# Side-chain swaps in a minibinder against a Bacteroidales OmpH family protein

The target, an OmpH family outer membrane protein: MKKVLLVFGLLMMISMGNSFAQKYALIDMEYILKRIPAYESATKQLEAMTEEWQAEVDKEVETVNAMYKKYQADLAFLAGSEKTKRENEIVAKENAIQELRNQYFGPQGALFEQQEKLIKPIQDNIYEAIKAISTEEGYALVLDRASATSVIFASPSIDISDLVLSRLGY

The starting 72-residue minibinder: MEKKLKKFLKKILAKILGKSYGEQFQALIKAGYKFMGGSDDPKERKKQRKLATKVALEVIHEAQLEQMLKSQ

Here is the predicted structure of the unmutated complex.
């Protein structure tokens, strides 16, 4: 009698677990990031840096454009070796501009380094908060609202964005 | 305008998720400036550049977080 009840109880627990083990949450990444003062500060730093780097690149592009216009204006009067020298100077300047762009915006450039320094730690903290909440609350799935475009309707109670912010101290 | 710009840049980024951070940024800045039409007025050009930069960074950073979550 007790063995039958124990097996039945175990089967009930297995069935119940299978029936409601799928606890879901939504987050709003845009909402979370906008409410972290350190992210706002870091983003404004990045914006200022990129403006300076882009202005430097733009100035160099203006220089090479002026060199090209001067070359075109002089073309009818240039001798063969002088023409080639002018062309080589323009090409060398264009190559230098591409190197400058790569220094700032390349895969291991200054922008990447600053993003890793200023933004990545904030993203890591958000990620770890979501993991911790998911473990504590038993969420099997967490969806970002921006990626959940096929979700037509969801209860406000499954949005944990404010809980994430609270855990981060905001 | 900003919401329409963000939606547009998300579409562009989805096509280049495999590119480096800098390449994604440069592509989004270029696309964002074209989306807003550009300008010969230096003040308006600076305003458009600032908005494109802000939205491009937001879009990339949000996508990075989503990718981190998906890698679980």
């Amino acid at each position: 009698m007790k063995k039958v009840l124990l097996v039945f109880g175990l089967l009930m627990m297995i069935s119940m677990g299978n029936s409601f083990a799928q606890k879901y949450a939504l987050i709003d990444m845009e909402y979370i990031l906008k409410r972290i003062p350190a992210y706002e500060s870091a983003t404004k730093q990045l914006e200022a840096m990129t403006e300076e780097w882009q202005a430097e690149v733009d100035k160099e592009v203006e220089t090479v454009n002026a060199m090209y216009k001067k070359y075109q204006a002089d073309l009818a009067f240039l001798a063969g070796s002088e023409k080639t020298k002018r062309e080589n100077e323009i090409v060398a300047k264009e190559n230098a501009i591409q190197e400058l762009r790569n220094q700032y915006f390349g895969p291991q450039g200054a922008l990447f380094e600053q993003q890793e320094k200023l933004i990545k730690p904030i993203q890591d903290n958000i990620y770890e908060a979501i993991k911790a909440i998911s473990t504590e609350e038993g969420y099997a799935l967490v969806l970002d609202r921006a990626s959940a475009t096929s979700v037509i309707f969801a209860s406000p109670s499954i949005d944990i964005s404010d809980l994430v912010l609270s855990r981060l101290g905001y | 305008m900003e919401k329409k710009l963000k939606k547009f840049l998300k579409k562009i980024l989805a096509k280049i998720l495999g590119k480096s951070y800098g390449e994604q940024f440069q592509a989004l800045i270029k696309a964002g400036y074209k989306f807003m039409g550009g300008s010969d007025d230096p003040k308006e050009r600076k305003k458009q550049r600032k908005l494109a930069t802000k939205v491009a960074l937001e879009v990339i950073h949000e996508a990075q977080l989503e990718q981190m979550l998906k890698s679980q």

The site was largely helical. Binder helix 2 lay against target Phe105, Leu111 and Phe112, while helix 3 ran from the target's acidic Glu47 and Glu51 toward its Met29, Tyr127 and Ile130. All structures and effects described here came from computation, not from experiment.

## 1. Methionine 68 to glutamine

For methionine 68 to glutamine, late in helix 3, the predicted binding verdict was neutral. Methionine had rested against target Gln123, Asp124 and Tyr127. Glutamine kept the Tyr127 contact and hydrogen-bonded to Asp124, apparently an even trade. The starting design remained the running best.

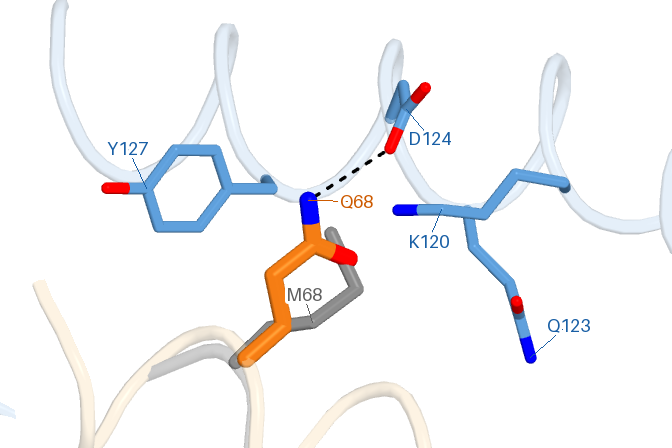
Methionine 68 (gray) to glutamine (orange), with target Lys120, Gln123, Asp124 and Tyr127 in blue. Dashes in these pictures mark polar contacts in a single prediction; the text goes by what most predictions agree on, which may be fewer bonds.

## 2. Leucine 57 to arginine

The leucine 57 to arginine mutant was expected to bind far less avidly than the running best. Leucine, midway along helix 3, had touched target Leu46, and a charge probably suited that greasy spot poorly. The mutant could not be placed reliably, so its contacts were unknown.

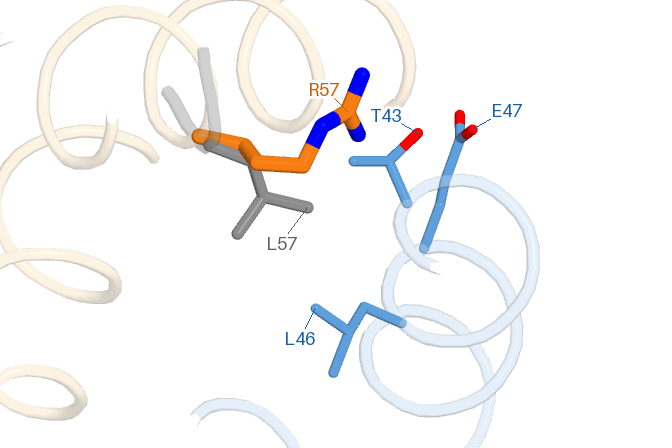
Leucine 57 to arginine, with target Thr43, Leu46 and Glu47.

## 3. Phenylalanine 25 to aspartate

All told, phenylalanine 25 to aspartate gave much weaker modelled binding. The ring had reached from helix 2 to target Thr50, Phe105 and Leu111. No trustworthy arrangement emerged for the mutant, but a short carboxylate was presumably a poor substitute on so apolar a patch.

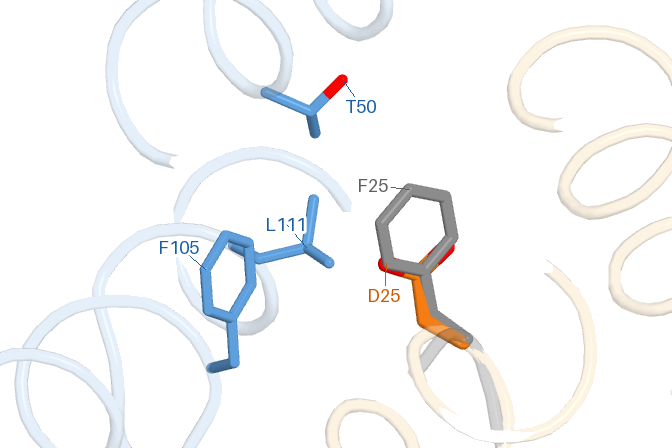
Phenylalanine 25 to aspartate, overlaid on the earlier design's pose, with target Thr50, Phe105 and Leu111.

## 4. Leucine 57 to glutamine

With leucine 57 changed to glutamine, the binder was predicted to associate less readily than the running best. Glutamine met target Thr43 instead of Leu46, and binder Phe25 lost touch with target Phe105. Since neutral and charged polar replacements both fell short, the position seemed to need a hydrophobic side chain.

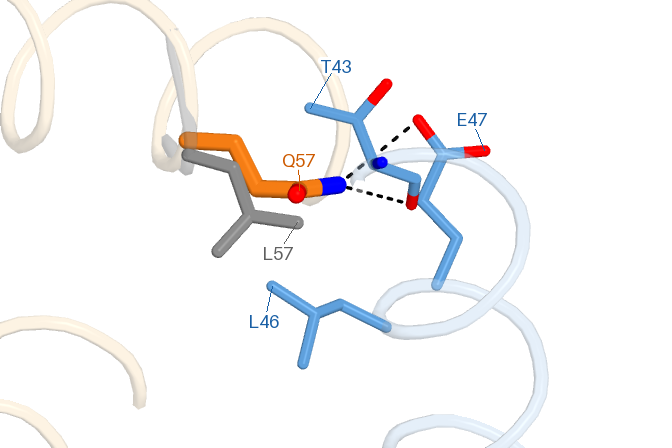
Leucine 57 to glutamine, with target Thr43, Leu46 and Glu47.

## 5. Glutamate 62 to leucine

Computed binding for glutamate 62 to leucine was stronger than that of the running best. This helix 3 glutamate had pressed against target Glu30, acid against acid. Leucine nestled among target Met29, Glu30 and Leu33, probably relieving repulsion while adding hydrophobic contact. The swap was carried forward.

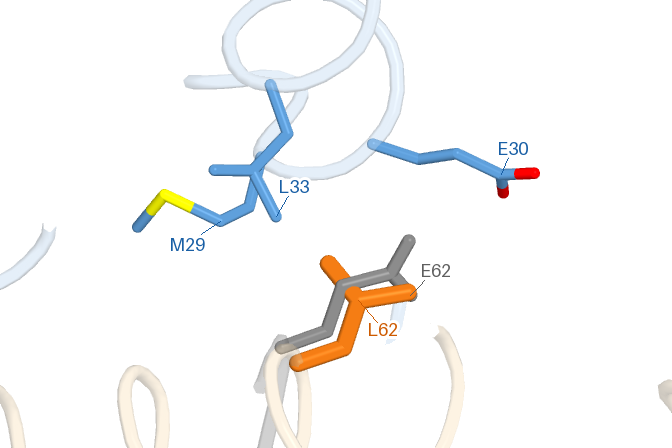
Glutamate 62 to leucine, with target Met29, Glu30 and Leu33.

## 6. Threonine 53 to valine

Threonine 53 to valine improved predicted binding over the running best. The helix 3 side chain moved its contact from target Glu47 to Thr50, and exchanging a hydroxyl for a methyl may have seated the binder better. Binder Gln26 and Tyr33 gained hydrogen bonds to target Arg101 and Asp58 respectively, though some packing elsewhere was lost. Val53 joined Leu62 in the running best.

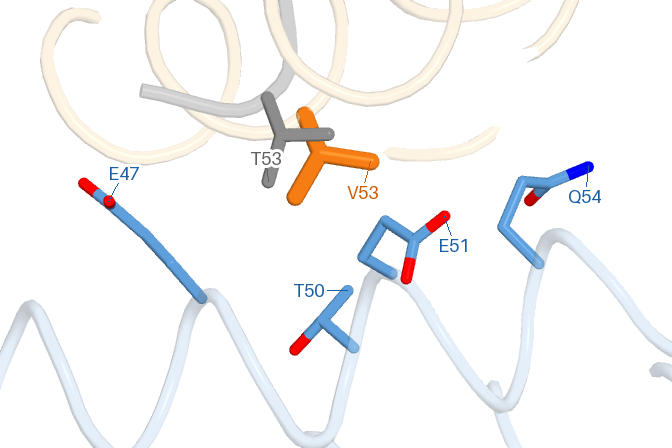
Threonine 53 to valine, with target Glu47, Thr50, Glu51 and Gln54.

## 7. Arginine 49 to lysine

For arginine 49 to lysine, the computed verdict was unfavorable. In the running best, this helix 3 arginine lay along target Glu51, Gln54 and Ala55, forming salt bridges with Glu51 and Asp58. Lysine kept only the Asp58 bridge, and binder Tyr33 lost its hold on that aspartate. Charge alone was apparently insufficient.

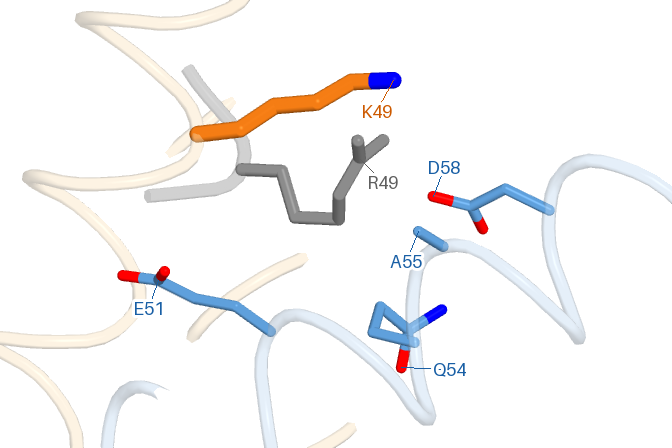
Arginine 49 to lysine, with target Glu51, Gln54, Ala55 and Asp58.

## 8. Tyrosine 21 to histidine

The tyrosine 21 to histidine mutant was expected to bind less avidly than the running best. Tyrosine, on helix 2, had covered target Leu111, Phe112 and Gln115, hydrogen-bonding to the last. The smaller, more polar ring reached only Phe112. The binder shifted, and its Phe25 left target Thr50 and Phe105.

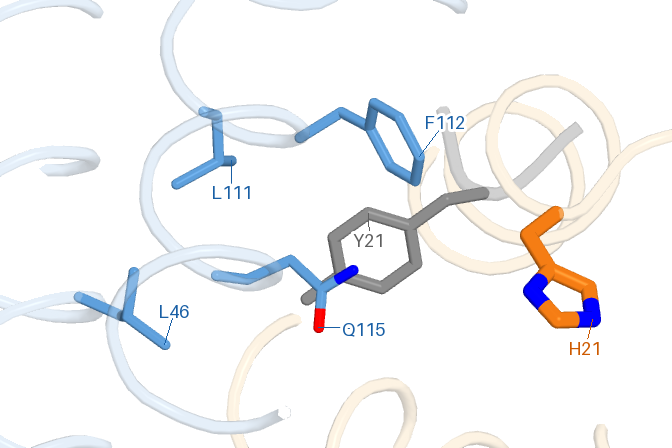
Tyrosine 21 to histidine, with target Leu46, Leu111, Phe112 and Gln115.

## 9. Tyrosine 21 to serine

Overall, the tyrosine 21 to serine mutant was predicted to bind far more weakly. Serine likewise retained only target Phe112, and binder Phe25 again slipped off target Thr50 and Phe105. The steeper fall than with histidine suggested that ring bulk mattered here.

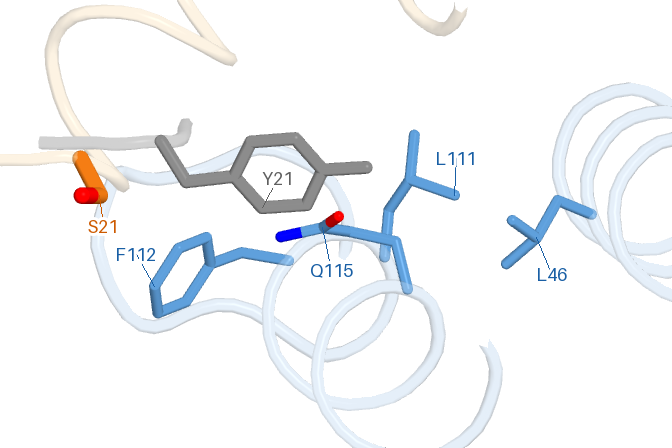
Tyrosine 21 to serine, with target Leu46, Leu111, Phe112 and Gln115.

## 10. Valine 53 to leucine

With valine 53 changed to leucine, the modelled binder associated less readily than the running best. Leucine reached target Glu47 as well as Thr50, but binder Tyr21 lost its packing against target Leu111 and Gln115, and binder Phe25 left Thr50. The extra bulk probably unsettled these aromatics.

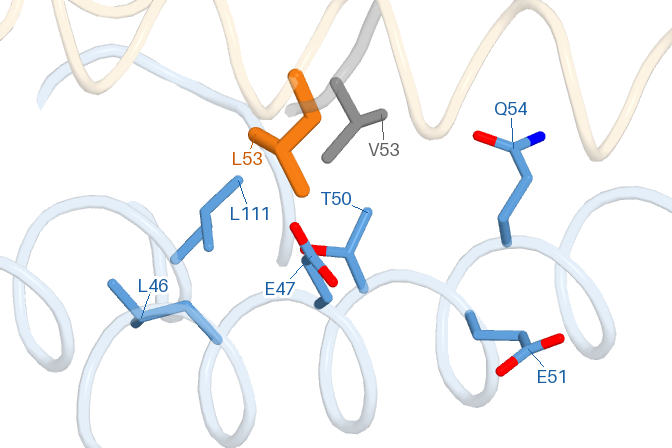
Valine 53 to leucine, with target Leu46, Glu47, Thr50, Glu51, Gln54 and Leu111.

## 11. Glutamine 64 to glutamate

Predicted binding for glutamine 64 to glutamate was far weaker than that of the running best. Both helix 3 side chains hydrogen-bonded to target Gln115 and Gln123, so the local contacts did not explain the drop. Partly burying a charge may have been costly, and farther away binder Gln26 and Tyr33 lost their bonds to target Arg101 and Asp58.

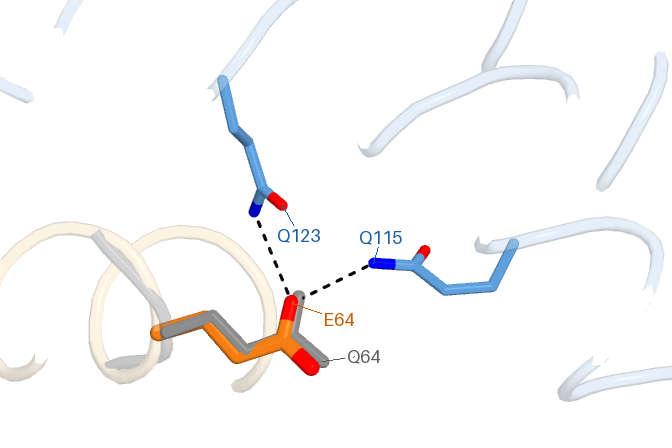
Glutamine 64 to glutamate, with target Gln115 and Gln123.

## 12. Lysine 50 to arginine

On swapping lysine 50 to arginine, computed binding deteriorated sharply. Arginine kept the lysine's contact from helix 3 to target Glu51 and added a salt bridge there, while binder Arg45 lost its bridge to target Glu62. That exchange hardly accounted for so large a loss.

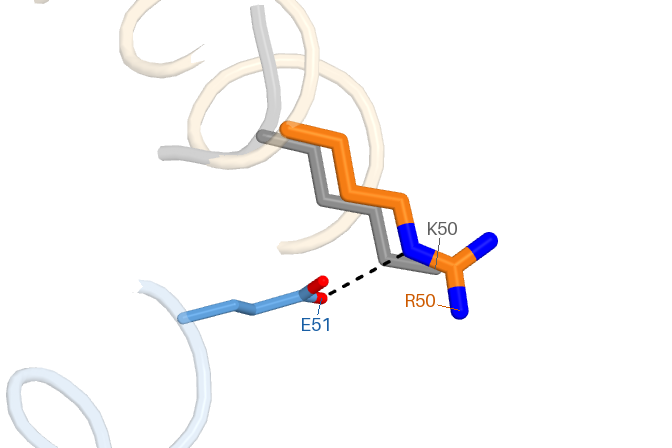
Lysine 50 to arginine, with target Glu51.

## 13. Glutamate 58 to arginine

For glutamate 58 to arginine, the predicted verdict was favorable. The helix 3 glutamate had sat near the like charge of target Glu30. Arginine instead formed salt bridges with target Glu40 and Glu47 and leaned on Thr43, while binder Leu57 gained contact with target Leu111. Turning repulsion into attraction plausibly outweighed the hydrogen bonds lost by binder Gln26 and His61. The swap was kept.

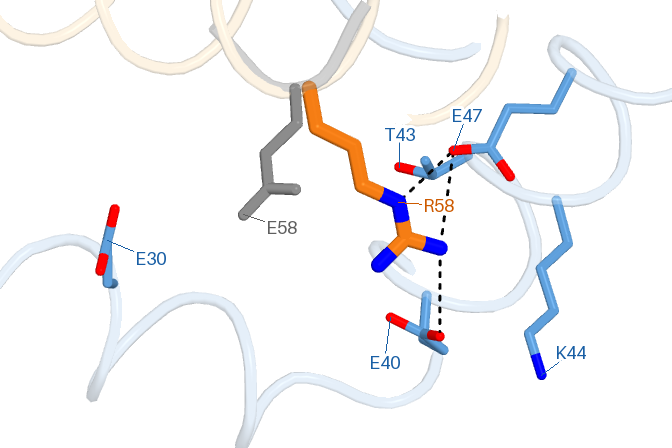
Glutamate 58 to arginine, with target Glu30, Glu40, Thr43, Lys44 and Glu47.

## 14. Arginine 49 to leucine

The arginine 49 to leucine mutant was expected to bind about as well as the running best. Leucine gave up the salt bridges to target Glu51 and Asp58 but, unlike lysine earlier, stayed against Gln54 and Ala55. That packing, with a new bridge from binder Lys50 to target Glu51, may have compensated. Arginine was retained.

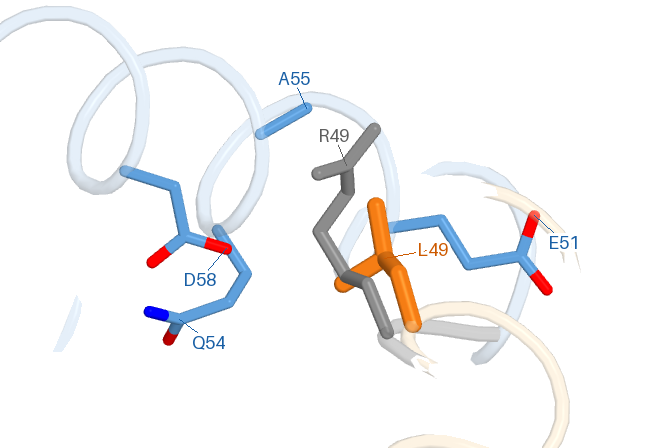
Arginine 49 to leucine, with target Glu51, Gln54, Ala55 and Asp58.

## 15. Arginine 45 to lysine

All told, arginine 45 to lysine left modelled binding essentially unchanged. Either residue, early in helix 3, formed a salt bridge with target Glu62, suggesting that a positive charge sufficed. The swap was not carried forward.

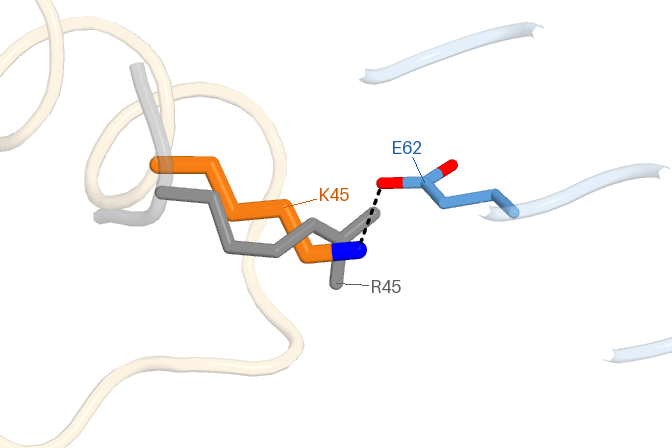
Arginine 45 to lysine, with target Glu62.

## What the target wanted from a binder

The best design combined glutamate 62 to leucine, threonine 53 to valine and glutamate 58 to arginine. It was predicted to bind far better than the start, with a confidently modelled interface.

Its sequence: MEKKLKKFLKKILAKILGKSYGEQFQALIKAGYKFMGGSDDPKERKKQRKLAVKVALRVIHLAQLEQMLKSQ

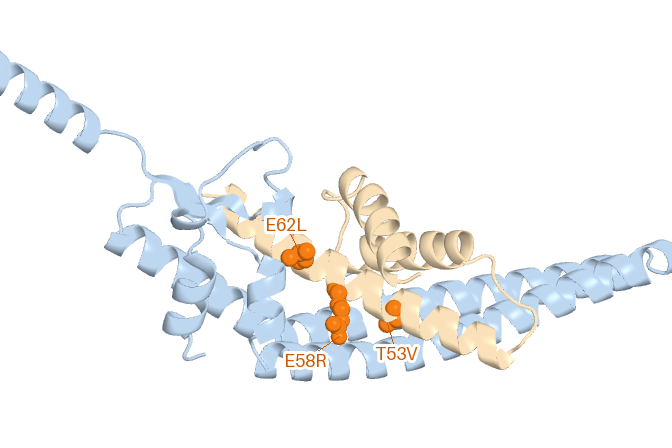
The final complex, with the target pale blue, the binder pale orange and the changed side chains as orange spheres.

The predictions favored a hydrophobic center, with large aromatics at binder positions 21 and 25 against target Phe105, Leu111 and Phe112, leucine at binder 57 against target Leu46, and a compact valine at binder 53. Farther along helix 3, they favored leucine at 62 beside target Met29 and a neutral amide at 64 between target Gln115 and Gln123.

Around this center, the target's acids were best met by positive charge, notably binder Arg58. Binder position 45 accepted lysine or arginine, 50 preferred lysine, and 49 tolerated leucine but not lysine. The predictions argued against acids near target Glu30 or at binder 64, polar replacements in the hydrophobic center, a smaller residue at binder 21 and extra bulk at binder 53.